Client: This site on ribose 5-phosphate isomerase B mixes greasy and charged side chains across a helix, strands and loops. How does an 84-residue minibinder cover the greasy ones without leaving buried charges unpaired?

The target is: MKISIASDHAGYKYKQIIIKYLIEKGFVIIDHGTFSSDSVDYPDFIKLAAKDVSEHTSDLGIGVCGSGIGVSIVANKFKDVRAALVVDEEMAELSRRHNNANFLALGERLLNEKNIYKILDIWLNTEFEGGRHERRVKKIED

The starting binder is: SKERLEEMERLAQEAIDYLVENIDGMSDKELDEIADAISEELKGYDFFETVNALSKGFKNMNKKQMEKYEKVIKKVHLELLKAQ

Predicted starting complex, target first:
Amino acid sequence: MKISIASDHAGYKYKQIIIKYLIEKGFVIIDHGTFSSDSVDYPDFIKLAAKDVSEHTSDLGIGVCGSGIGVSIVANKFKDVRAALVVDEEMAELSRRHNNANFLALGERLLNEKNIYKILDIWLNTEFEGGRHERRVKKIED
Amino acid sequence: SKERLEEMERLAQEAIDYLVENIDGMSDKELDEIADAISEELKGYDFFETVNALSKGFKNMNKKQMEKYEKVIKKVHLELLKAQ
Repeated sequence: MKISIASDHAGYKYKQIIIKYLIEKGFVIIDHGTFSSDSVDYPDFIKLAAKDVSEHTSDLGIGVCGSGIGVSIVANKFKDVRAALVVDEEMAELSRRHNNANFLALGERLLNEKNIYKILDIWLNTEFEGGRHERRVKKIED
Repeated sequence: SKERLEEMERLAQEAIDYLVENIDGMSDKELDEIADAISEELKGYDFFETVNALSKGFKNMNKKQMEKYEKVIKKVHLELLKAQ
């Protein structure tokens, strides 16, 4: 499973933590940057990860910025991307189970390292329920 | 250093170029062997920079090649992480 990941400078630290954790779990990571803590504009990087998911060259995407709000806004501009801003375990579960989210938007200022591992584990291991939720999700793009 | 980054990037690109030319004909055993060779060559460089450099390989591959490259990269990433 391939995961495209991006951040701005405000999410850089957690992006590196996430990459290491997911590689240890056996995921293949495509890191689009940013590549340092130097100030950058988040759309320049989030768009790259969102494009991979939109074009189905990656299965999932993850974006990390200060609050994560701008990540979800940018990523949701892309066709077939369903970005969910997630701040806790319940949102991680429901975004997958009910909304078939394929892009995880995270805010470094809203989370701590302990929460990120729990969120990642739940988000990556929760399957889409289908049924009535599939009908509703299909209406997003129609 | 900048010199080591450029050296690593060159080695990674050479591996990618080789795989673009040859990966279609590789068996699972050959994919495993090339992953070991790439890992040995790239250990000792910065882990995150190596992950970034190798991810560029997907841009030059068709879907079938990408599936095989994913197997190679999965093993390379794990081996490089263990070598930290």

Consultant: It uses its third and fourth helices. Each mutant is judged against the incumbent, the best design so far. Structures and effects alike come from comparing computed interfaces, with nothing measured.

Client: Does Phe47Leu/Val51Gly/Ser55Gly/Leu78Asp make this binder stickier?

Consultant: No, it is predicted to be far less sticky, with no reliable docking. Binder Phe47 and Val51 normally cover target Ile23, and Ser55 meets target Ile30. The glycines probably strip that cover and loosen the helix.

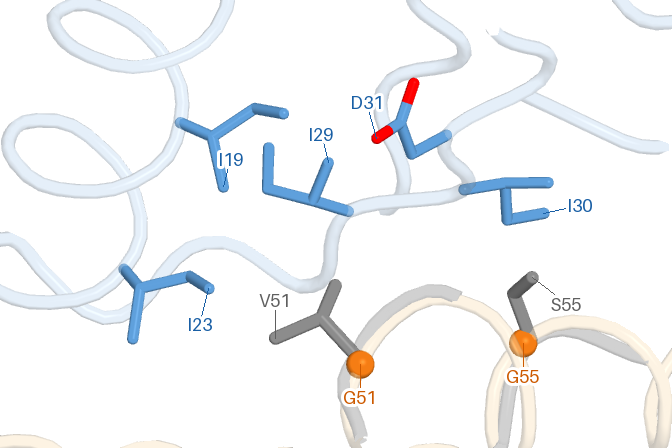
Val51Gly/Ser55Gly on the incumbent's pose near target Ile23 and Ile30, with old side chains gray, new ones orange and target residues blue. In every panel, a dashed line is a polar contact in that particular model; the discussion ignores those that don't recur across predictions.

Client: Does Glu70Ser/Lys74Ser/Leu78Phe do anything to binding at all?

Consultant: Yes, it weakens predicted binding. Binder Glu70 forms a salt bridge with target Lys2 and a hydrogen bond to the target's Met1 backbone; the shorter, neutral serine loses both. Ser74 only grazes target Gly26 and Val28, where lysine rested, and position 78 stays peripheral.

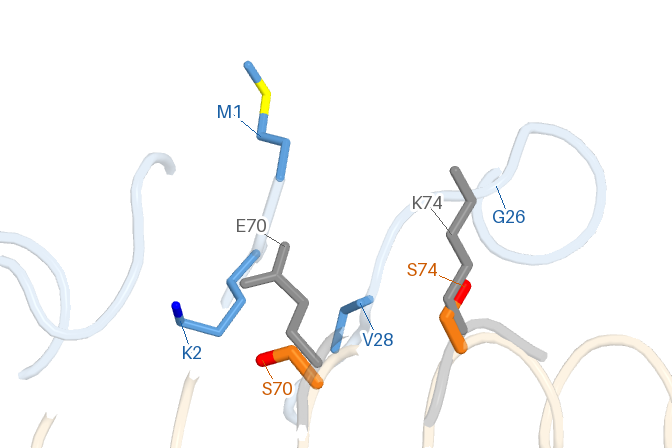
Glu70Ser/Lys74Ser beside target Met1, Lys2, Gly26 and Val28.

Client: What's the verdict on Phe48Leu/Glu70Asn/Ile73Leu/Leu81Ala?

Consultant: Very unfavourable, with much weaker predicted binding and no dependable pose. Asparagine lacks binder Glu70's charge, and alanine lacks Leu81's reach toward target Lys20 and Glu24. Either could contribute.

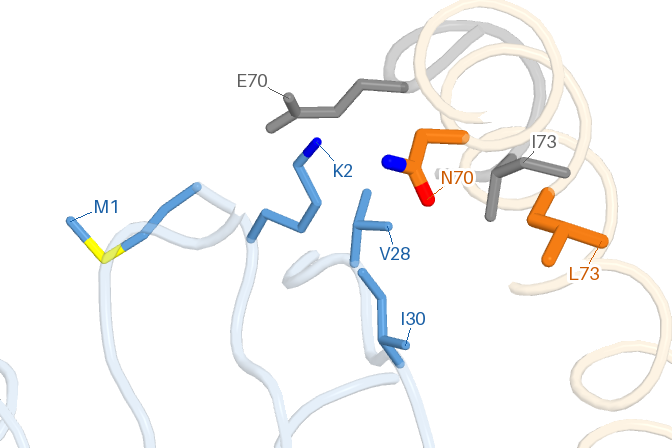
Glu70Asn/Ile73Leu near target Met1, Lys2, Val28 and Ile30.

Client: Is the binder stickier with Phe58Gln/Glu70Gln/Lys74Arg/Leu81Phe?

Consultant: No, less sticky in the model. Binder Gln58 hydrogen-bonds to target Lys2, and Arg74 to the target's Gly26 backbone. But Phe58's cover of target Val28 and Ile30 goes, as do Glu70's polar links. The new bonds apparently don't repay those losses.

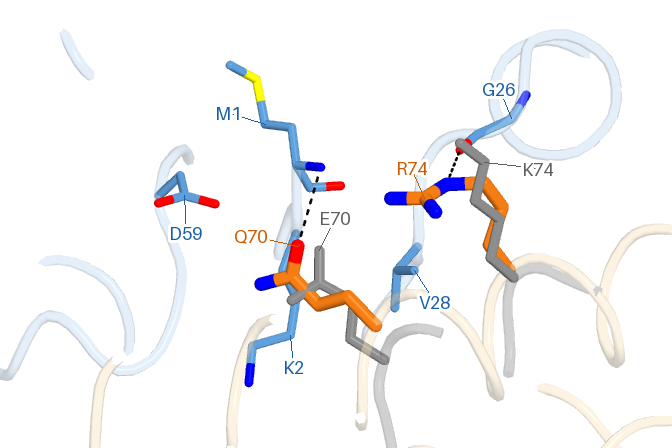
Glu70Gln/Lys74Arg around target Met1, Lys2, Gly26 and Val28.

Client: Does Glu40Asp/Phe48Asp/Ile73Met/His77Gln affect binding?

Consultant: Yes, it is predicted to strengthen it, and this becomes the incumbent. Binder Asp48 trades the ring's packing on target Gln16, Ile19 and Lys20 for a hydrogen bond to Gln16. Gln77 keeps histidine's contact with target Ile23, adds Val28 and hydrogen-bonds to the Ile29 backbone, as suits an amide beside a strand. Binder Met73 still meets target Val28, while Asp40 makes no lasting contact. The new hydrogen bonds plausibly help, though neither is tested alone.

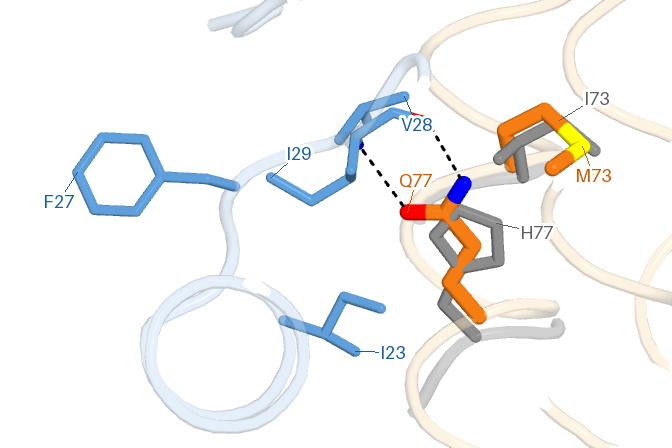
His77Gln/Ile73Met beside target Ile23, Val28 and Ile29.

Client: How do you judge Val51Leu/Phe58Leu/Leu78Phe/Leu81Ile?

Consultant: Unfavourable, with weaker modelled binding. Binder Leu58 keeps target Ile30 but loses Lys2 and Val28, while Ile81 keeps leucine's partners. The pose shifts, giving binder Asn52 new hydrogen bonds but breaking those of Asp48 and Glu70. Shape seems to matter even among greasy side chains.

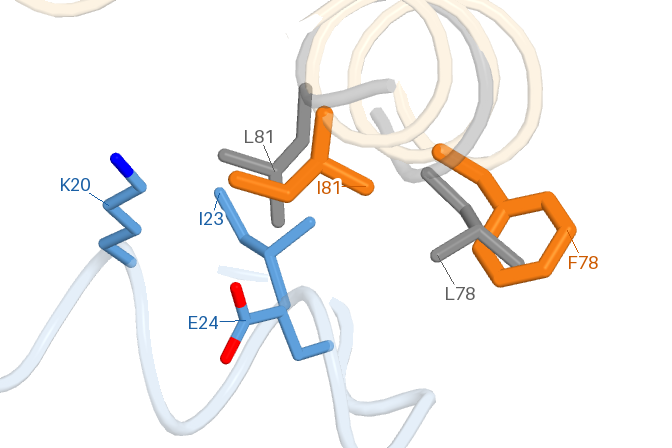
Leu81Ile/Leu78Phe near target Lys20, Ile23 and Glu24.

Client: Does Asp48Gly/Glu70Met/Leu78Asp/Leu81Gly make it stickier?

Consultant: No, far less sticky by prediction, with no trustworthy placement. Glycines cannot supply binder Asp48's bond to target Gln16 or Leu81's cover of target Ile23, and methionine offers target Lys2 no opposite charge. Several anchors probably go together.

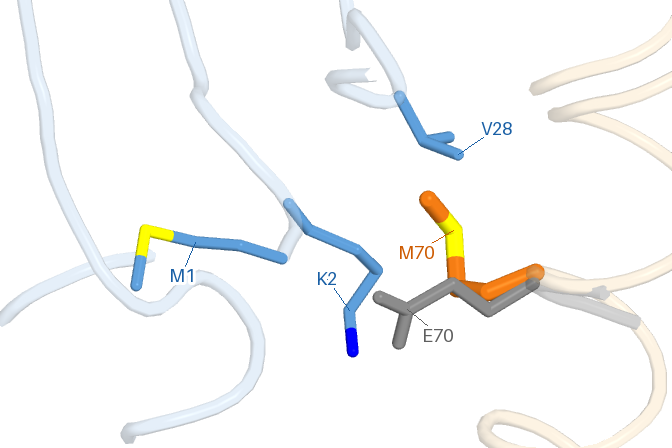
Glu70Met on the incumbent's pose near target Met1, Lys2 and Val28.

Client: Does Phe47Glu/Asp48Asn/Ser55Asp/Leu78Val do anything?

Consultant: Yes, it greatly weakens predicted binding. Binder Asp55 gains a salt bridge to target Lys2, but Glu47 hardly reaches target Ile23, and Asn48 meets target Phe35 instead of bonding to Gln16. The binder moves, pulling its Phe58 off target Val28 and Ile30. The added charge pair seems poor compensation for that packing.

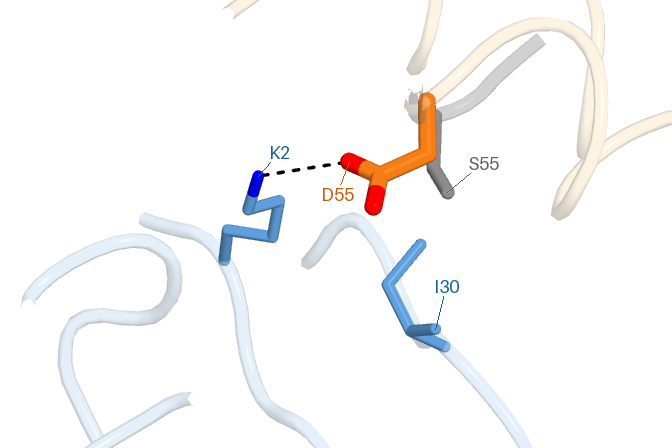
Ser55Asp beside target Lys2 and Ile30, with the old binder laid onto the new pose.

Client: What's the verdict on Glu49Ser/Met66Arg/Leu78Lys?

Consultant: Favourable: computed binding improves, and all three mutations are kept. Binder Arg66 settles against target Thr57, which methionine only brushed. Ser49 has no steady partner, and Lys78 skims the target near Glu24, where its charge may suit. Binder Ser55 gains a hydrogen bond to the target's Asp31 backbone, and Phe58 exchanges target Val28 for Thr57. The benefit may be partly indirect.

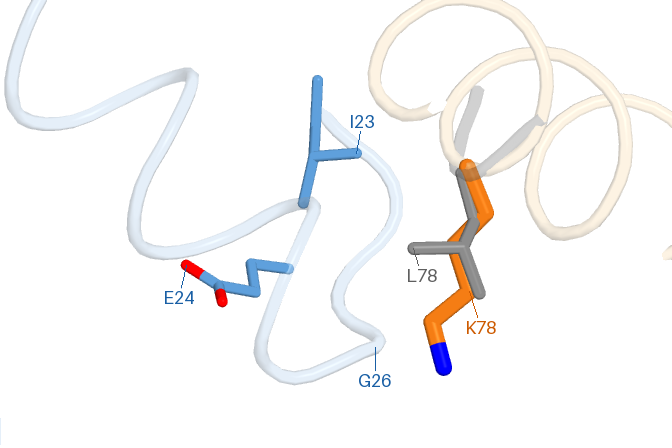
Leu78Lys near target Ile23, Glu24 and Gly26.

Client: Is Phe47Gln/Arg66Lys/Lys74Ile/Leu81Asp any stickier?

Consultant: No, it is expected to be much less sticky, and its docking is uncertain. Binder Phe47 and Leu81 both lie against target Lys20 and Ile23. Polar replacements probably suit that isoleucine poorly, and Asp81 could repel target Glu24.

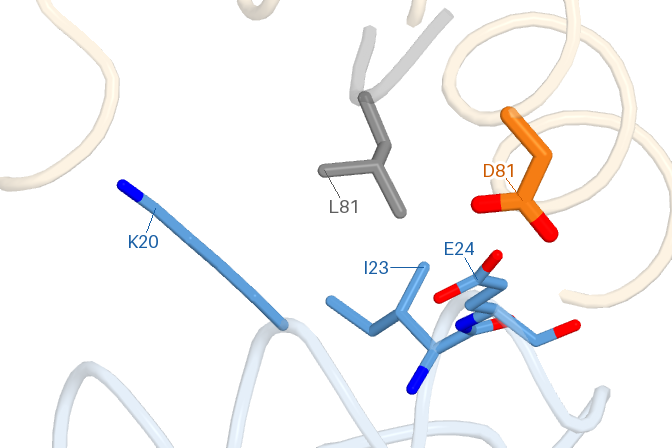
Leu81Asp on the incumbent's pose near target Lys20, Ile23 and Glu24.

Client: Does Phe47Met/Met73Gln/Lys78Tyr/Gln84Met change binding?

Consultant: Yes, predicted binding falls sharply, with no convincing pose. Binder positions 73, 78 and 84 only skirt the target beforehand, so suspicion falls on losing Phe47's ring from target Lys20 and Ile23. That remains an inference.

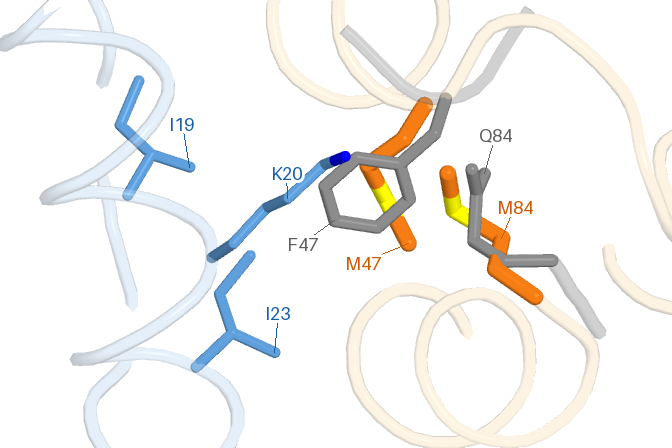
Phe47Met/Gln84Met near target Ile19, Lys20 and Ile23.

Client: Your verdict on Phe58Asn/Tyr69Val/Leu81Asn?

Consultant: Strongly unfavourable, with far weaker predicted binding and no settled complex. Binder Phe58 and Tyr69 both cover target Ile30, and Leu81 covers target Ile23. Smaller or polar replacements likely leave both isoleucines underpacked.

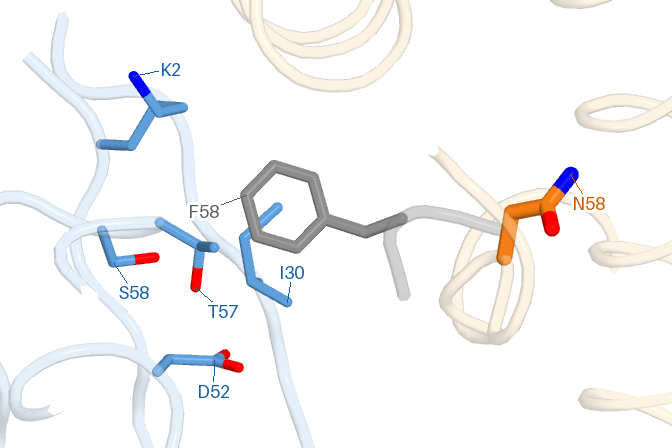
Phe58Asn on the incumbent's pose near target Lys2, Ile30 and Thr57.

Client: Does Arg4Lys/Glu6Arg/Asn52Phe make the binder stickier?

Consultant: Yes, stickier in the prediction, and it takes over as incumbent. Binder Asn52 touches target Phe35 and hydrogen-bonds to the Asp31 backbone. Phenylalanine gives up that bond but spreads across target Asp31, Gly33 and Phe35. Binder Asp48 also gains contact with target Phe35, while Tyr69 leaves target Ile30. Binder positions 4 and 6 have no steady target contact, so the ring is the likeliest cause, though it isn't isolated.

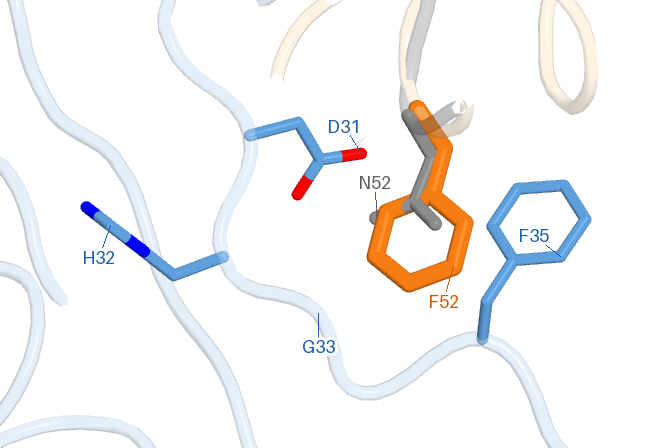
Asn52Phe beside target Asp31, Gly33 and Phe35.

Client: Does Ser55Tyr/Glu70Gly/Lys74Pro do anything to binding?

Consultant: Yes, it weakens modelled binding greatly, leaving no credible pose. Tyrosine may crowd the spot where binder Ser55 bonds to the target's Asp31 backbone. Glycine removes the charge paired with target Lys2, and proline probably distorts the binder's fourth helix.

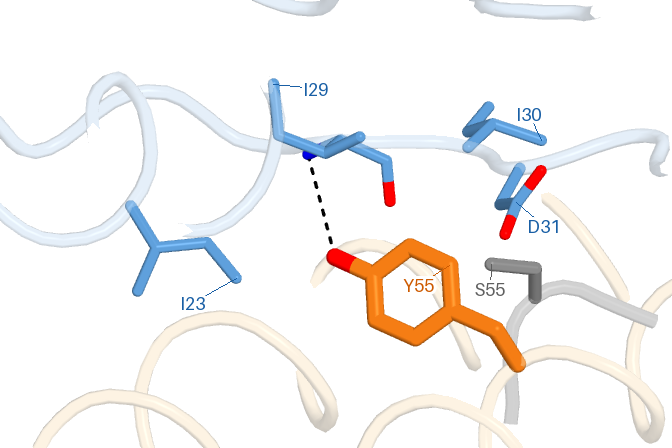
Ser55Tyr near target Ile29, Ile30 and Asp31.

Client: What's the verdict on Ser49Leu/Gln77Ser/Leu81Tyr?

Consultant: Very unfavourable: predicted binding is much weaker and the placement unresolved. Serine is probably too short to replace binder Gln77's bond to the target's Ile29 backbone. The other mutations add bulk where binder Ser49 now meets target Phe35 and Leu81 meets the target's helix.

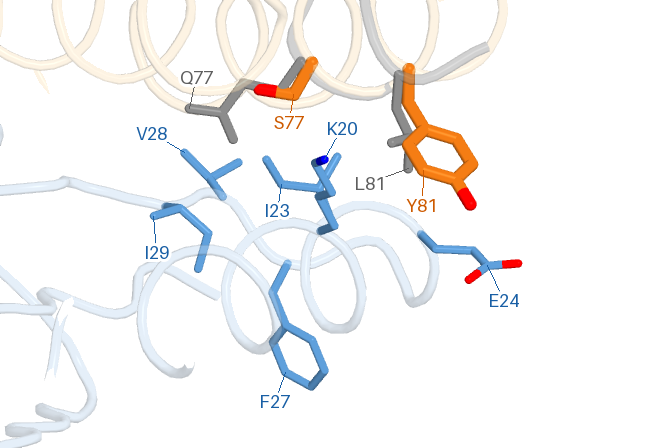
Leu81Tyr/Gln77Ser on the incumbent's pose near target Lys20, Ile23, Glu24 and Ile29.

Client: Is it stickier with Asp48Glu/Arg66Lys/Glu70His/Leu81Lys?

Consultant: No, less sticky as computed. Binder Asp48 by now has a salt bridge to target Lys20 as well as its bond to Gln16; glutamate loses both despite carrying the same charge. Binder His70 touches target Lys2 but drops glutamate's polar links, while Lys66 stays on target Thr57. A new salt bridge from binder Lys81 to target Glu24 apparently isn't enough.

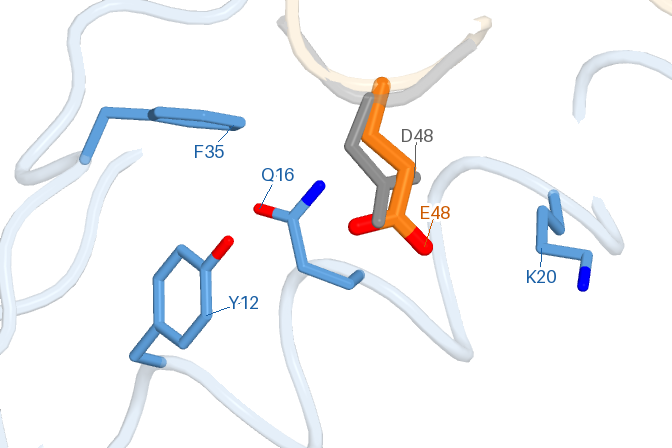
Asp48Glu near target Gln16, Lys20 and Phe35.

Client: Does Phe47Leu/Gln77Lys/Leu81Phe affect binding at all?

Consultant: Yes, it is predicted to weaken it severely, with no reliable docking. All three binder positions touch target Ile23, so the mutant probably disrupts the fit around that residue. Lysine also lacks the amide that binder Gln77 offers the target's strand.

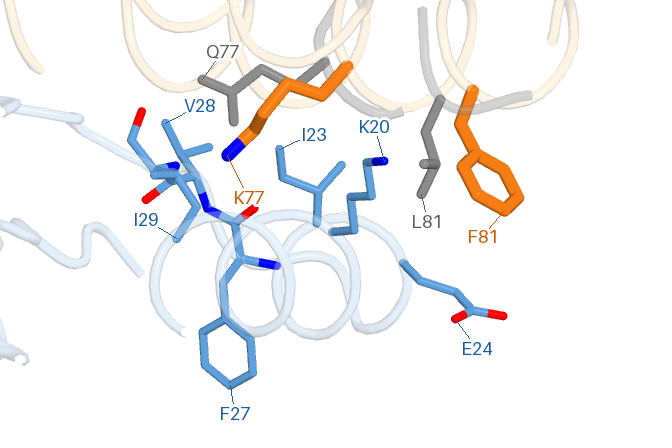
Gln77Lys/Leu81Phe on the incumbent's pose near target Ile23, Glu24, Val28 and Ile29.

Client: How does Asp48Glu/Ser55Leu/Phe58Asn/Leu81Tyr fare?

Consultant: Very unfavourably, with far weaker expected binding and no firm pose. Leucine lacks binder Ser55's hydroxyl, and asparagine lacks Phe58's broad face for target Val28 and Ile30. With both contacts on the target's helix changed too, blame cannot be assigned.

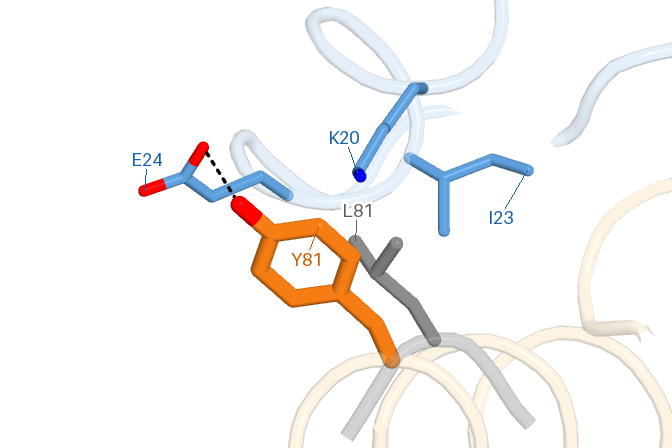
Leu81Tyr beside target Lys20, Ile23 and Glu24.

Client: Does Phe47Met/Phe58Tyr/Gln77Arg make it stickier?

Consultant: No, much less sticky by prediction, and it cannot be placed with confidence. The binder loses its Phe47 ring from target Ile23, gains a hydroxyl near greasy target Val28 and Ile30, and puts a long cation where Gln77 meets the target's backbone. Any of these might spoil the fit.

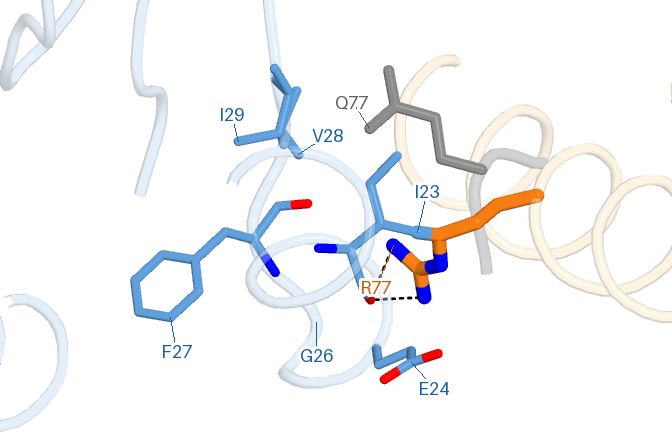
Gln77Arg near target Ile23, Val28 and Ile29.

Client: Which design is best overall?

Consultant: The incumbent, carrying Glu40Asp/Phe48Asp/Ile73Met/His77Gln, Glu49Ser/Met66Arg/Leu78Lys and Arg4Lys/Glu6Arg/Asn52Phe. It is predicted to bind far better than the start, with a confidently modelled interface.

Its sequence is: SKEKLREMERLAQEAIDYLVENIDGMSDKELDEIADAISDELKGYDFDSTVFALSKGFKNMNKKQREKYEKVMKKVQKELLKAQ

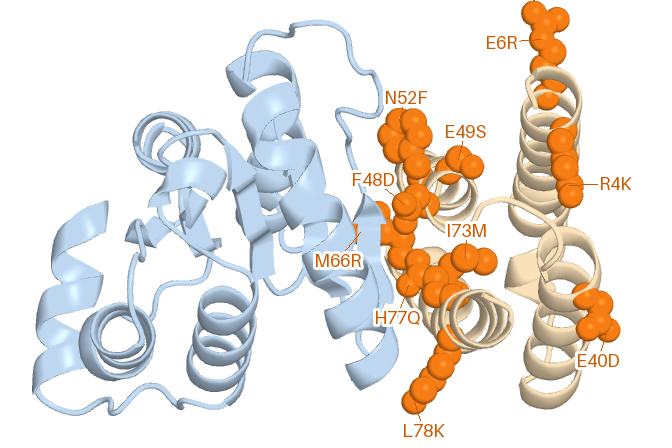
The whole final complex, target pale blue and binder pale orange, with side chains that differ from the start as orange spheres.

Client: So what does this target want from a binder?

Consultant: The predictions favor greasy cover with precisely placed polar groups, though mutations always come in sets, so individual roles are inferred. Binder Phe47, Val51 and Leu81 cover target Ile23, Phe58 covers target Val28 and Ile30, and Phe52 lies against the target's Phe35 loop. The long side chains of binder Arg66 and Lys74 rest on target Thr57 and on Gly26 and Val28, respectively.

The favored polar groups are binder Asp48, a short acid for target Gln16 and Lys20, and Glu70, a longer one for target Lys2 and the Met1 backbone. Binder Ser55 and Gln77 supply a small hydroxyl and an amide for the target's backbone at Asp31 and Ile29.

The predictions argue against removing the binder's acid at 70, enlarging Ser55, putting glycine or proline in the contact helices, or trading packing for an extra salt bridge. Even similar side chains deserve caution: every mutant that replaces binder Phe47, Phe58, Gln77 or Leu81 is predicted to bind more weakly.